Scientist: The target is a glutaredoxin family protein from Burkholderiaceae: MKRASGAPFVLYGRAWCHLCEDMRAELEPIAARHGLGVEWIDIDEDPLLEARYNERVPVLMLDGVELCQYRLDVRAVNAALDAREPRGR
The starting antibody Fv, numbered sequentially along each chain, is: VH: QVQLQETGGGLVQPGASMKLSCKASGFTSLNSPLYWVRQRPGQGLEWVAWIIPVIDKFDYNDKVKGRATITRDTSSNTAYLQMSSLTSEDTAVYYCAREYGPQTYWGQGTTVTVSS VL: DIVLTQTPLTLPVSPGQRATISCRASQSLLKFGKNRLQWYQQKPGQPPKLLVYWASNLASGVPARFSGSGSGTDFTLTIHPVEPEDFATYFCQQSLQLPYTFGGGTKLEIK

Modelled complex:
């Protein structure tokens, strides 16, 4: 389930997760350059999220659409950002 | 309940090979990181092999590189560590460990003794 | 390889006292704002148990009397108050780069 829309990026992960922390750290400068927030969601705090995602973390969403999992796909992120804000060109 | 069980230890002769098994039960997949760690008698812990299956990343301690192979059988939820050219320096308790959910789980260990 | 040096090698304490164990790394363990150092507890005949990850985060189910601190190359595990079940060997471990390495251990002994 998505969080409220205050942060267009949503990153599902776990507290003790090497891949999750690496994706988060790689995403944050990209998000900051575009003035966008990143909402971190710990799936272990919600039984429904844990059941849905389980070992499938990290998962990165932008505006409710899944962009990548496990490793940051910078090309997919940049393409989605370009499509998202054509007026900011 | 998630559990890890190592098997395959025992007495082996120098120069022989061994194949250790790490049976996982209660896990939904083998996609999270898995480690082989050993502990020589009276000594500390030493990482041996490491794999993150979902991104096809793996590596080995330099002391075993070239003579160690980590593999998996997803149908039996079992990971393996195979080592050749064993020496007395390989005598240790071998543990498998796995990051799963918010925890790292460890097996009870299997003892390998390489006779002189 | 990153060398982790633990001090002391043995630490006699009485239950109720504070125990302080140090780990020094041969290079900074800081990556992406996180110090990639863990603390493990090991009792005889048992596998290690994760206590602290990334220098200061308690693993699930670990009592609050355990705490980790430090940054860069110098790290500390503190146990206060020491309970009878805490007498064990403690290892630091780095996950900054392969090969992952462990400290030589500190044996916490009843005084």
């Amino acid at each position: 389930m998505k969080r409220a829309s205050g942060a267009p990026f949503v990153l599902y992960g776990r507290a003790w997760c090497h891949l999750c922390e690496d994706m988060r750290a790689e995403l944050e400068p990209i998000a900051a350059r575009h003035g966008l927030g990143v909402e971190w969601i710990d799936i272990d705090e919600d039984p429904l999220l844990e059941a849905r995602y389980n070992e499938r973390v990290p998962v990165l969403m932008l505006d409710g659409v899944e962009l990548c999992q496990y490793r940051l796909d910078v090309r997919a992120v940049n393409a989605a950002l370009d499509a998202r804000e054509p007026r900011g060109r | 309940q998630v559990q890890l069980q190592e098997t395959g230890g025992g007495l082996v002769q120098p120069g022989a090979s061994m194949k250790l098994s790490c049976k996982a039960s209660g896990f939904t997949s083998l996609n999270s990181p898995l480690y082989w760690v050993r502990q020589r008698p009276g000594q500390g812990l030493e990482w041996v092999a490491w794999i993150i299956p979902v991104i096809d990343k793996f590596d080995y301690n330099d002391k075993v590189k070239g003579r160690a192979t980590i593999t998996r059988d997803t149908s039996s939820n079992t990971a393996y560590l195979q080592m050749s050219s064993l020496t007395s320096e390989d005598t240790a308790v071998y543990y498998c460990a796995r990051e799963y959910g918010p925890q790292t789980y460890w097996g009870q260990g299997t003892t390998v003794t390489v006779s002189s | 390889d990153i060398v982790l040096t633990q001090t002391p090698l043995t630490l006699p304490v009485s239950p109720g006292q504070r125990a302080t164990i140090s780990c020094r790394a041969s290079q900074s363990l800081l990556k992406f704002g996180k110090n990639r150092l863990q603390w493990y507890q090991q009792k005889p005949g048992q596998p290690p148990k994760l206590l602290v990850y990334w220098a200061s985060n308690l693993a699930s189910g670990v009592p609050a009397r355990f705490s980790g601190s430090g940054s860069g190359t110098d790290f500390t595990l503190t146990i206060h108050p020491v309970e009878p079940e805490d007498f064990a060997t403690y290892f630091c471990q780095q996950s900054l780069q392969l090969p992952y390495t462990f400290g030589g251990g500190t044996k916490l002994e009843i005084k």

Colleague: Every structure and every mutation's effect here is inferred from computational prediction, not measured.

Scientist: What happens with VH Ile55 to Val, Tyr100 to Asp and Gln103 to Phe together?

Colleague: That candidate comes out behind the starting design in the prediction. Originally, VH Ile55 rests against target Arg71, VH Tyr100 against target Glu55, and VH Gln103 grazes target Trp16. The candidate has no reliable pose. Aspartate near a glutamate could be repelled, but the three effects can't be separated.

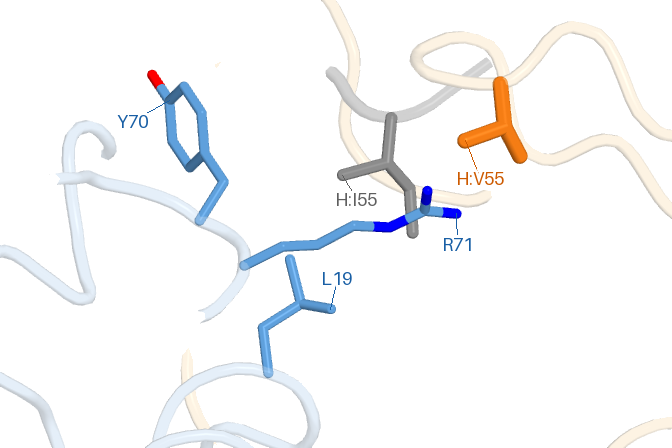
VH Ile55 to Val, overlaid on the earlier pose near target Leu19, Tyr70 and Arg71, with the old side chain gray, the new one orange and target residues blue. Throughout, dashed lines are the polar contacts of just the one model drawn; the description keeps to bonds found in a majority of the models.

Scientist: And VH Val54 to Asp and Tyr100 to Arg, with VL Gln38 to Ile?

Colleague: This also falls behind, and its placement is uncertain. The original residues lie against target Tyr70, Glu55 and Trp16, respectively. Arginine might suit the glutamate, but any benefit could be masked by the other mutations, such as putting a charge against the tyrosine ring.

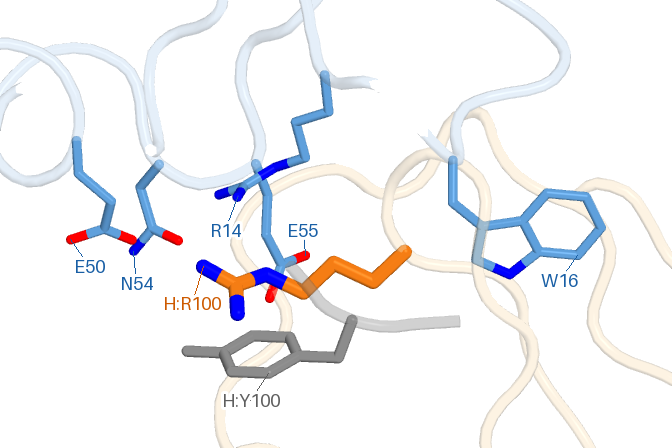
VH Tyr100 to Arg, overlaid on the earlier pose near target Arg14, Trp16, Glu50, Asn54 and Glu55.

Scientist: What about VH Lys57 to Trp alone?

Colleague: The prediction puts it behind, so the starting design remains the incumbent. This CDR-H2 lysine has no consistent target contact and the candidate has no dependable pose, so contacts don't explain the loss.

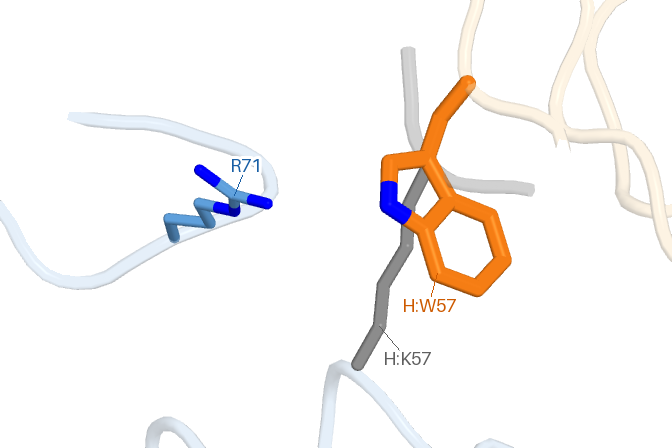
VH Lys57 to Trp, overlaid on the earlier pose near target Arg71.

Scientist: How does VL Lys31 to Arg fare, in CDR-L1?

Colleague: It comes out ahead and becomes the incumbent. The lysine had no lasting contact, whereas arginine lies against target Glu21, hydrogen-bonds to its backbone and forms a salt bridge with target Asp22. Its broad, positively charged tip plausibly suits this acidic helix.

The pose shifts too. VH Asn31, Ile55 and Pro102 gain contacts with target Val57, Leu19 and Trp16, respectively, while VH loses some polar links to target Asn54 and Glu55.

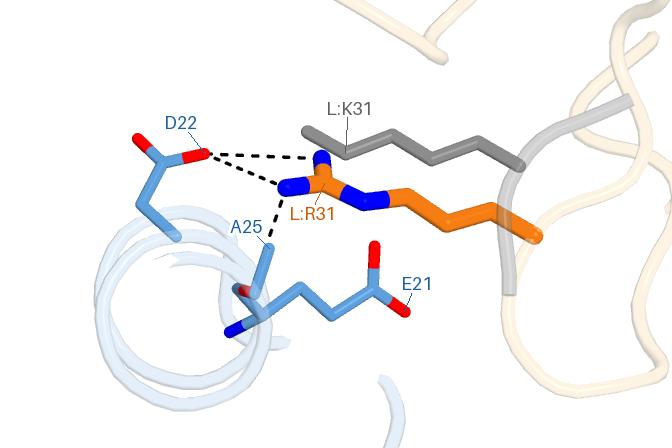
VL Lys31 to Arg near target Glu21, Asp22 and Ala25, with the old binder overlaid on the new pose.

Scientist: Next door, what does VL Phe32 to Tyr do?

Colleague: It trails the incumbent. Phenylalanine lies along the target helix, against Glu21, Arg24, Ala25 and Glu28. Tyrosine adds only a hydroxyl, yet the pose becomes uncertain, so perhaps that polar group fits poorly there.

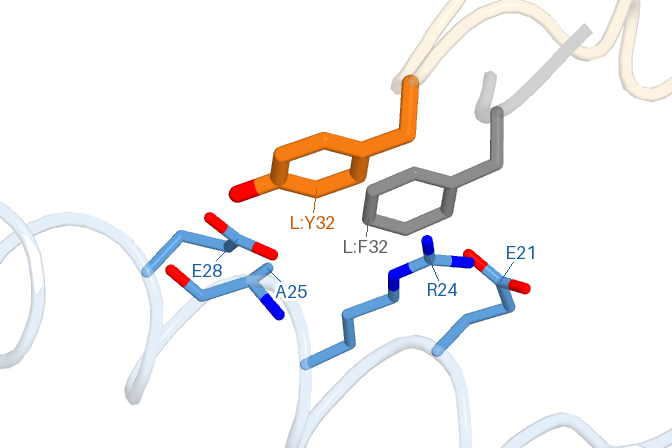
VL Phe32 to Tyr beside target Glu21, Arg24, Ala25 and Glu28.

Scientist: And VH Pro102 to Glu, in CDR-H3?

Colleague: That lands far behind, with no trustworthy pose. Proline sits against target Trp16 and restricts the loop's backbone. Glutamate probably sacrifices both that nonpolar contact and that stiffness, while adding a charge.

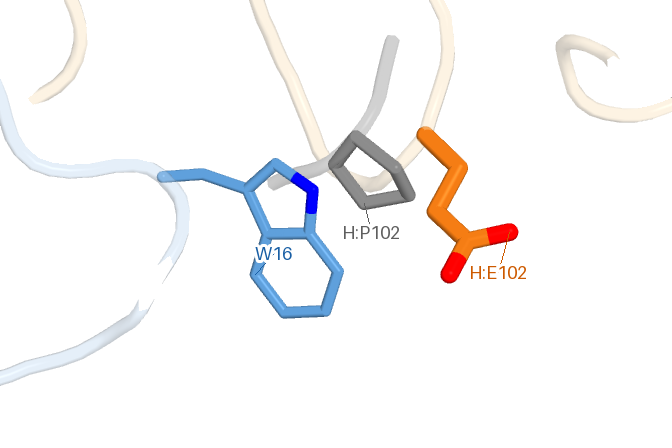
VH Pro102 to Glu, overlaid on the earlier pose beside target Trp16.

Scientist: What if VL Phe32 goes to Asp?

Colleague: The candidate comes out far behind and can't be placed reliably. Aspartate lacks the ring that covers the helix, and it likely brings negative charge close to target Glu21 and Glu28.

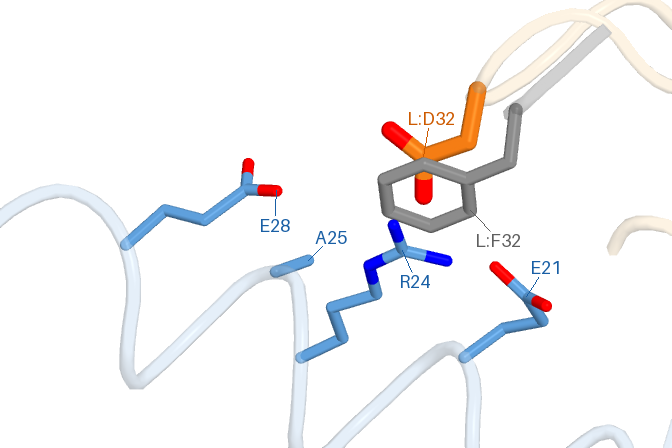
VL Phe32 to Asp beside target Glu21, Arg24, Ala25 and Glu28.

Scientist: How about VH Ser29 to Asn and Tyr100 to Met, with VL Trp54 to Met?

Colleague: They come out about level, and the incumbent stays. VH Ser29's hydrogen bond to target Glu55 fades to a glancing contact. VH position 100 makes no stable contact in this pose with either residue. VL Met54 keeps tryptophan's contact with target Trp16 but not Ala15, and VH Ile55 leaves target Leu19. Those contacts appear dispensable here, unless the changes offset each other.

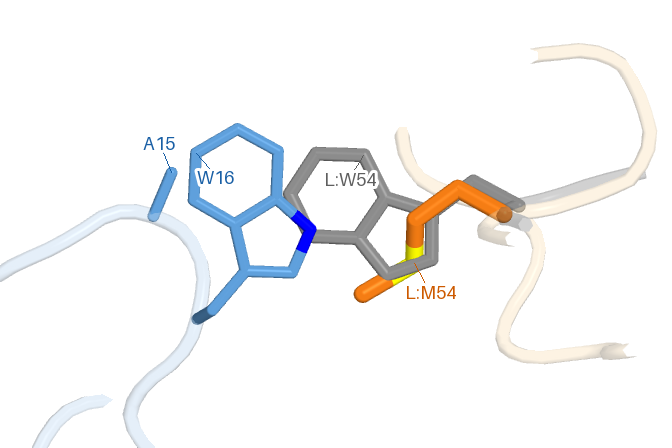
VL Trp54 to Met beside target Ala15 and Trp16.

Scientist: And VH Pro102 to Gly?

Colleague: It finishes behind, again without a clear pose. Glycine has no side chain to lay against target Trp16, and it loosens the backbone. With glutamate also losing, proline's shape seems to matter, beyond simply being uncharged.

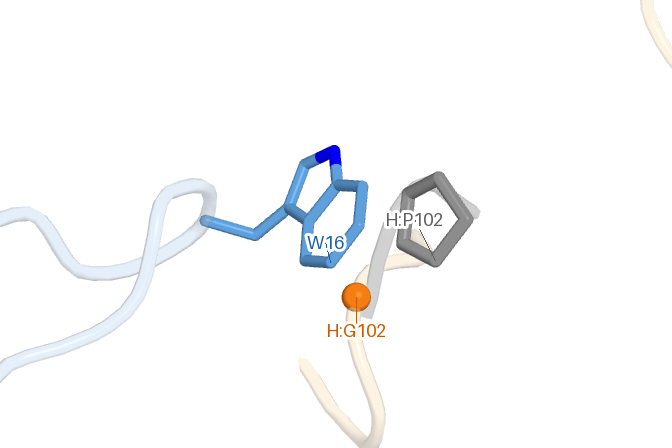
VH Pro102 to Gly, overlaid on the earlier pose beside target Trp16.

Scientist: What does VH Gly101 to Lys do?

Colleague: It moves ahead in the prediction and is carried forward. Glycine only brushed target Trp16, while lysine reaches target Glu50 and forms a salt bridge. It also nears the like charge of target Arg14, but the gain apparently outweighs that repulsion.

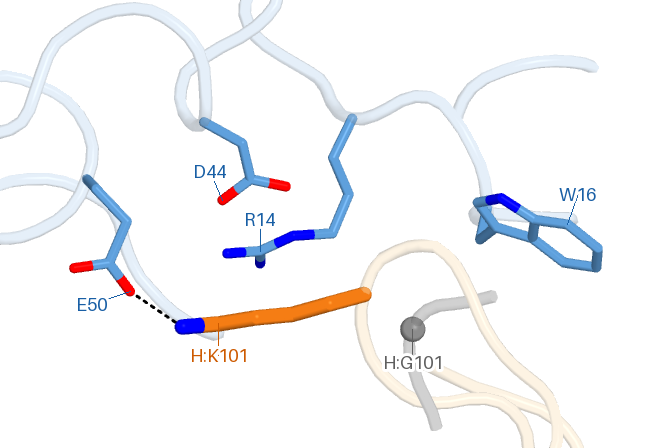
VH Gly101 to Lys among target Arg14, Trp16, Asp44 and Glu50.

Scientist: Now VH Leu30 to Pro and Ser32 to Leu, plus VL Arg36 to His?

Colleague: This candidate comes out ahead, and all three join the incumbent. The two CDR-H1 positions had no persistent contacts. Now VH Pro30 meets target Glu55 and VH Leu32 meets target Cys17. VL His36 hydrogen-bonds to target Glu21, replacing arginine's salt bridge.

VH Thr28 and Asn31 also gain contacts with target Glu55, and VH Ile55 with target Tyr70. Closer packing may explain the gain, but no single mutation can be credited.

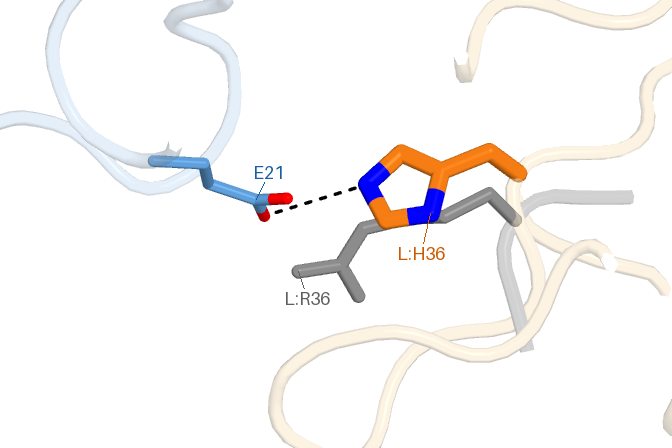
VL Arg36 to His beside target Glu21.

Scientist: What about VL Phe32 to Leu?

Colleague: It drops far behind. Leucine still touches target Glu21 and Arg24 but loses Ala25 and Glu28. Taken with tyrosine and aspartate, this suggests that the site needs a broad, flat, nonpolar ring, and that hydrophobicity alone isn't enough.

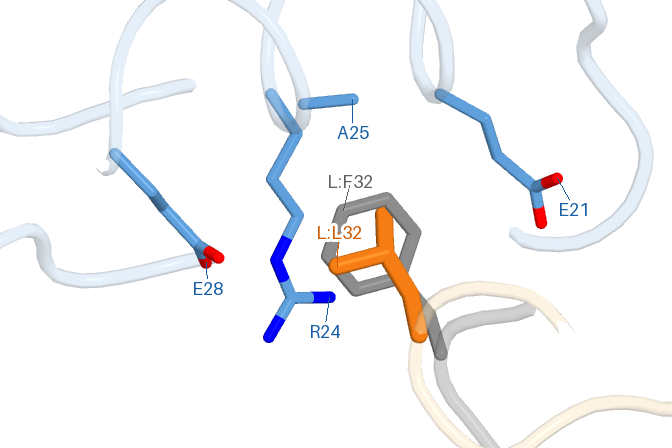
VL Phe32 to Leu beside target Glu21, Arg24, Ala25 and Glu28.

Scientist: And VH Pro33 to Val, Pro53 to Glu and Gln103 to Thr?

Colleague: The prediction places this ahead, making it the incumbent. The mutated residues' own contacts don't explain why. VH Val33 touches target His18 less than proline did, VH position 53 still has no regular contact, and VH position 103 still only skims target Trp16.

Elsewhere, VH Thr28 and Asn31 lose contacts with target Glu55, VH Thr28 and Pro30 engage target Asn54, and VH Glu99 gains target Cys17. Replacing two prolines may let the loops settle differently, though neither is tested alone.

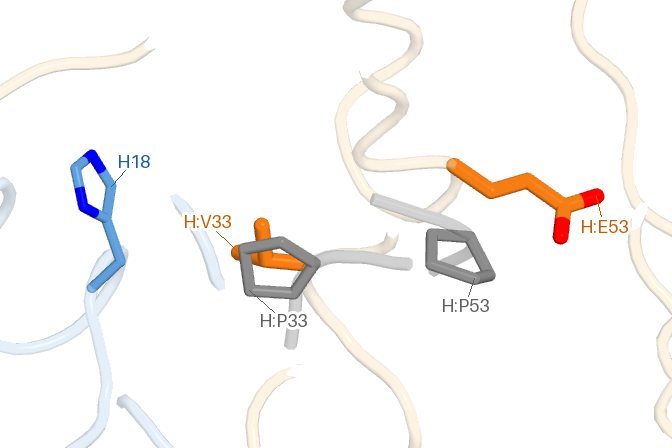
VH Pro33 to Val and Pro53 to Glu, shown with target His18.

Scientist: How does VH Glu99 to Met compare?

Colleague: It comes out behind. Glutamate lies against target Trp16 and Cys17 and hydrogen-bonds to the backbone of target His18. Methionine keeps only the Trp16 contact, and the missing carboxylate is a likely cause of the loss. VH Asn31 gains contacts with target Glu55 and Val57, but CDR-H1 lets go of target Asn54, and VH Lys101 loses its contact with target Trp16.

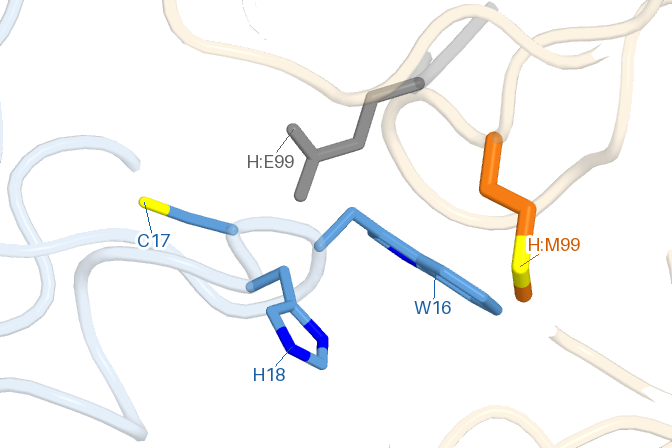
VH Glu99 to Met beside target Trp16, Cys17 and His18.

Scientist: What about VH Leu32 to Asn and Lys101 to Gly, with VL Arg31 to Lys?

Colleague: That combination ends up far behind. VH position 32 trades light contacts with target Cys17, Leu19, Val57 and Tyr70 for a faint one with target Trp16. VH Gly101 only grazes that tryptophan, which lysine lay against. VL Lys31 loses arginine's salt bridges to target Glu21 and Asp22, and CDR-H1 rearranges away from target Asn54. Two of these mutations undo earlier individual gains, which fits the result, though each one's share is unknown.

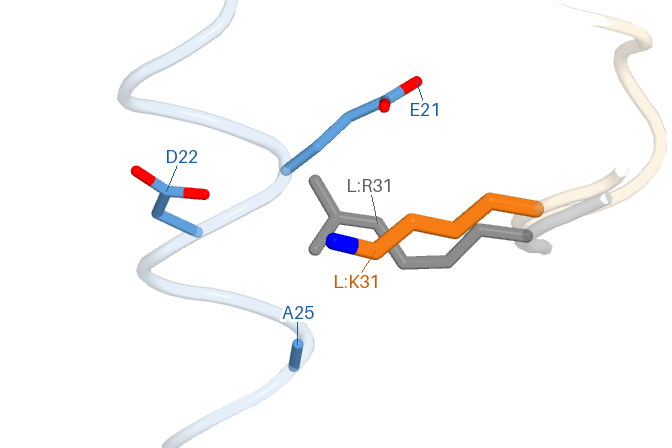
VL Arg31 to Lys beside target Glu21, Asp22 and Ala25.

Scientist: Which design is best overall?

Colleague: The incumbent, which comes out far ahead of the start, with a confidently predicted interface. It carries VH Pro30, Leu32, Val33, Glu53, Lys101 and Thr103, plus VL Arg31 and His36.
Its sequence is: VH: QVQLQETGGGLVQPGASMKLSCKASGFTSPNLVLYWVRQRPGQGLEWVAWIIEVIDKFDYNDKVKGRATITRDTSSNTAYLQMSSLTSEDTAVYYCAREYKPTTYWGQGTTVTVSS VL: DIVLTQTPLTLPVSPGQRATISCRASQSLLRFGKNHLQWYQQKPGQPPKLLVYWASNLASGVPARFSGSGSGTDFTLTIHPVEPEDFATYFCQQSLQLPYTFGGGTKLEIK

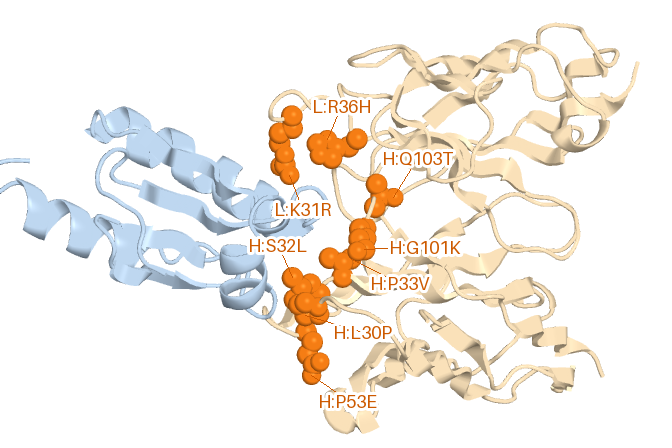
The whole final complex, with the target pale blue, the binder pale orange and side chains that differ from the start as orange spheres.

Scientist: So what does this target want from a binder?

Colleague: Along the target helix from Glu21 to Glu28, the predictions favor arginine at VL 31 for the acidic side chains and phenylalanine at VL 32 to cover the surface. VL Lys34 and His36 add polar contacts to target Glu21.

Around target Trp16 to His18, they favor a CDR-H3 with a hydrogen-bond acceptor in VH Glu99, a long, positive side chain in VH Lys101 and a rigid VH Pro102. VL Leu98 and Tyr100 also meet target His18. Nonpolar VH Ile52, Val54 and Ile55 together cover target Leu19, Tyr70 and Arg71, while VH Thr28 and Pro30 meet the target's Asn54–Glu55 stretch, although none of these supporting residues is tested alone.

The predictions argue against tyrosine, leucine or aspartate at VL 32, glutamate or glycine at VH 102, methionine at VH 99 and tryptophan at VH 57.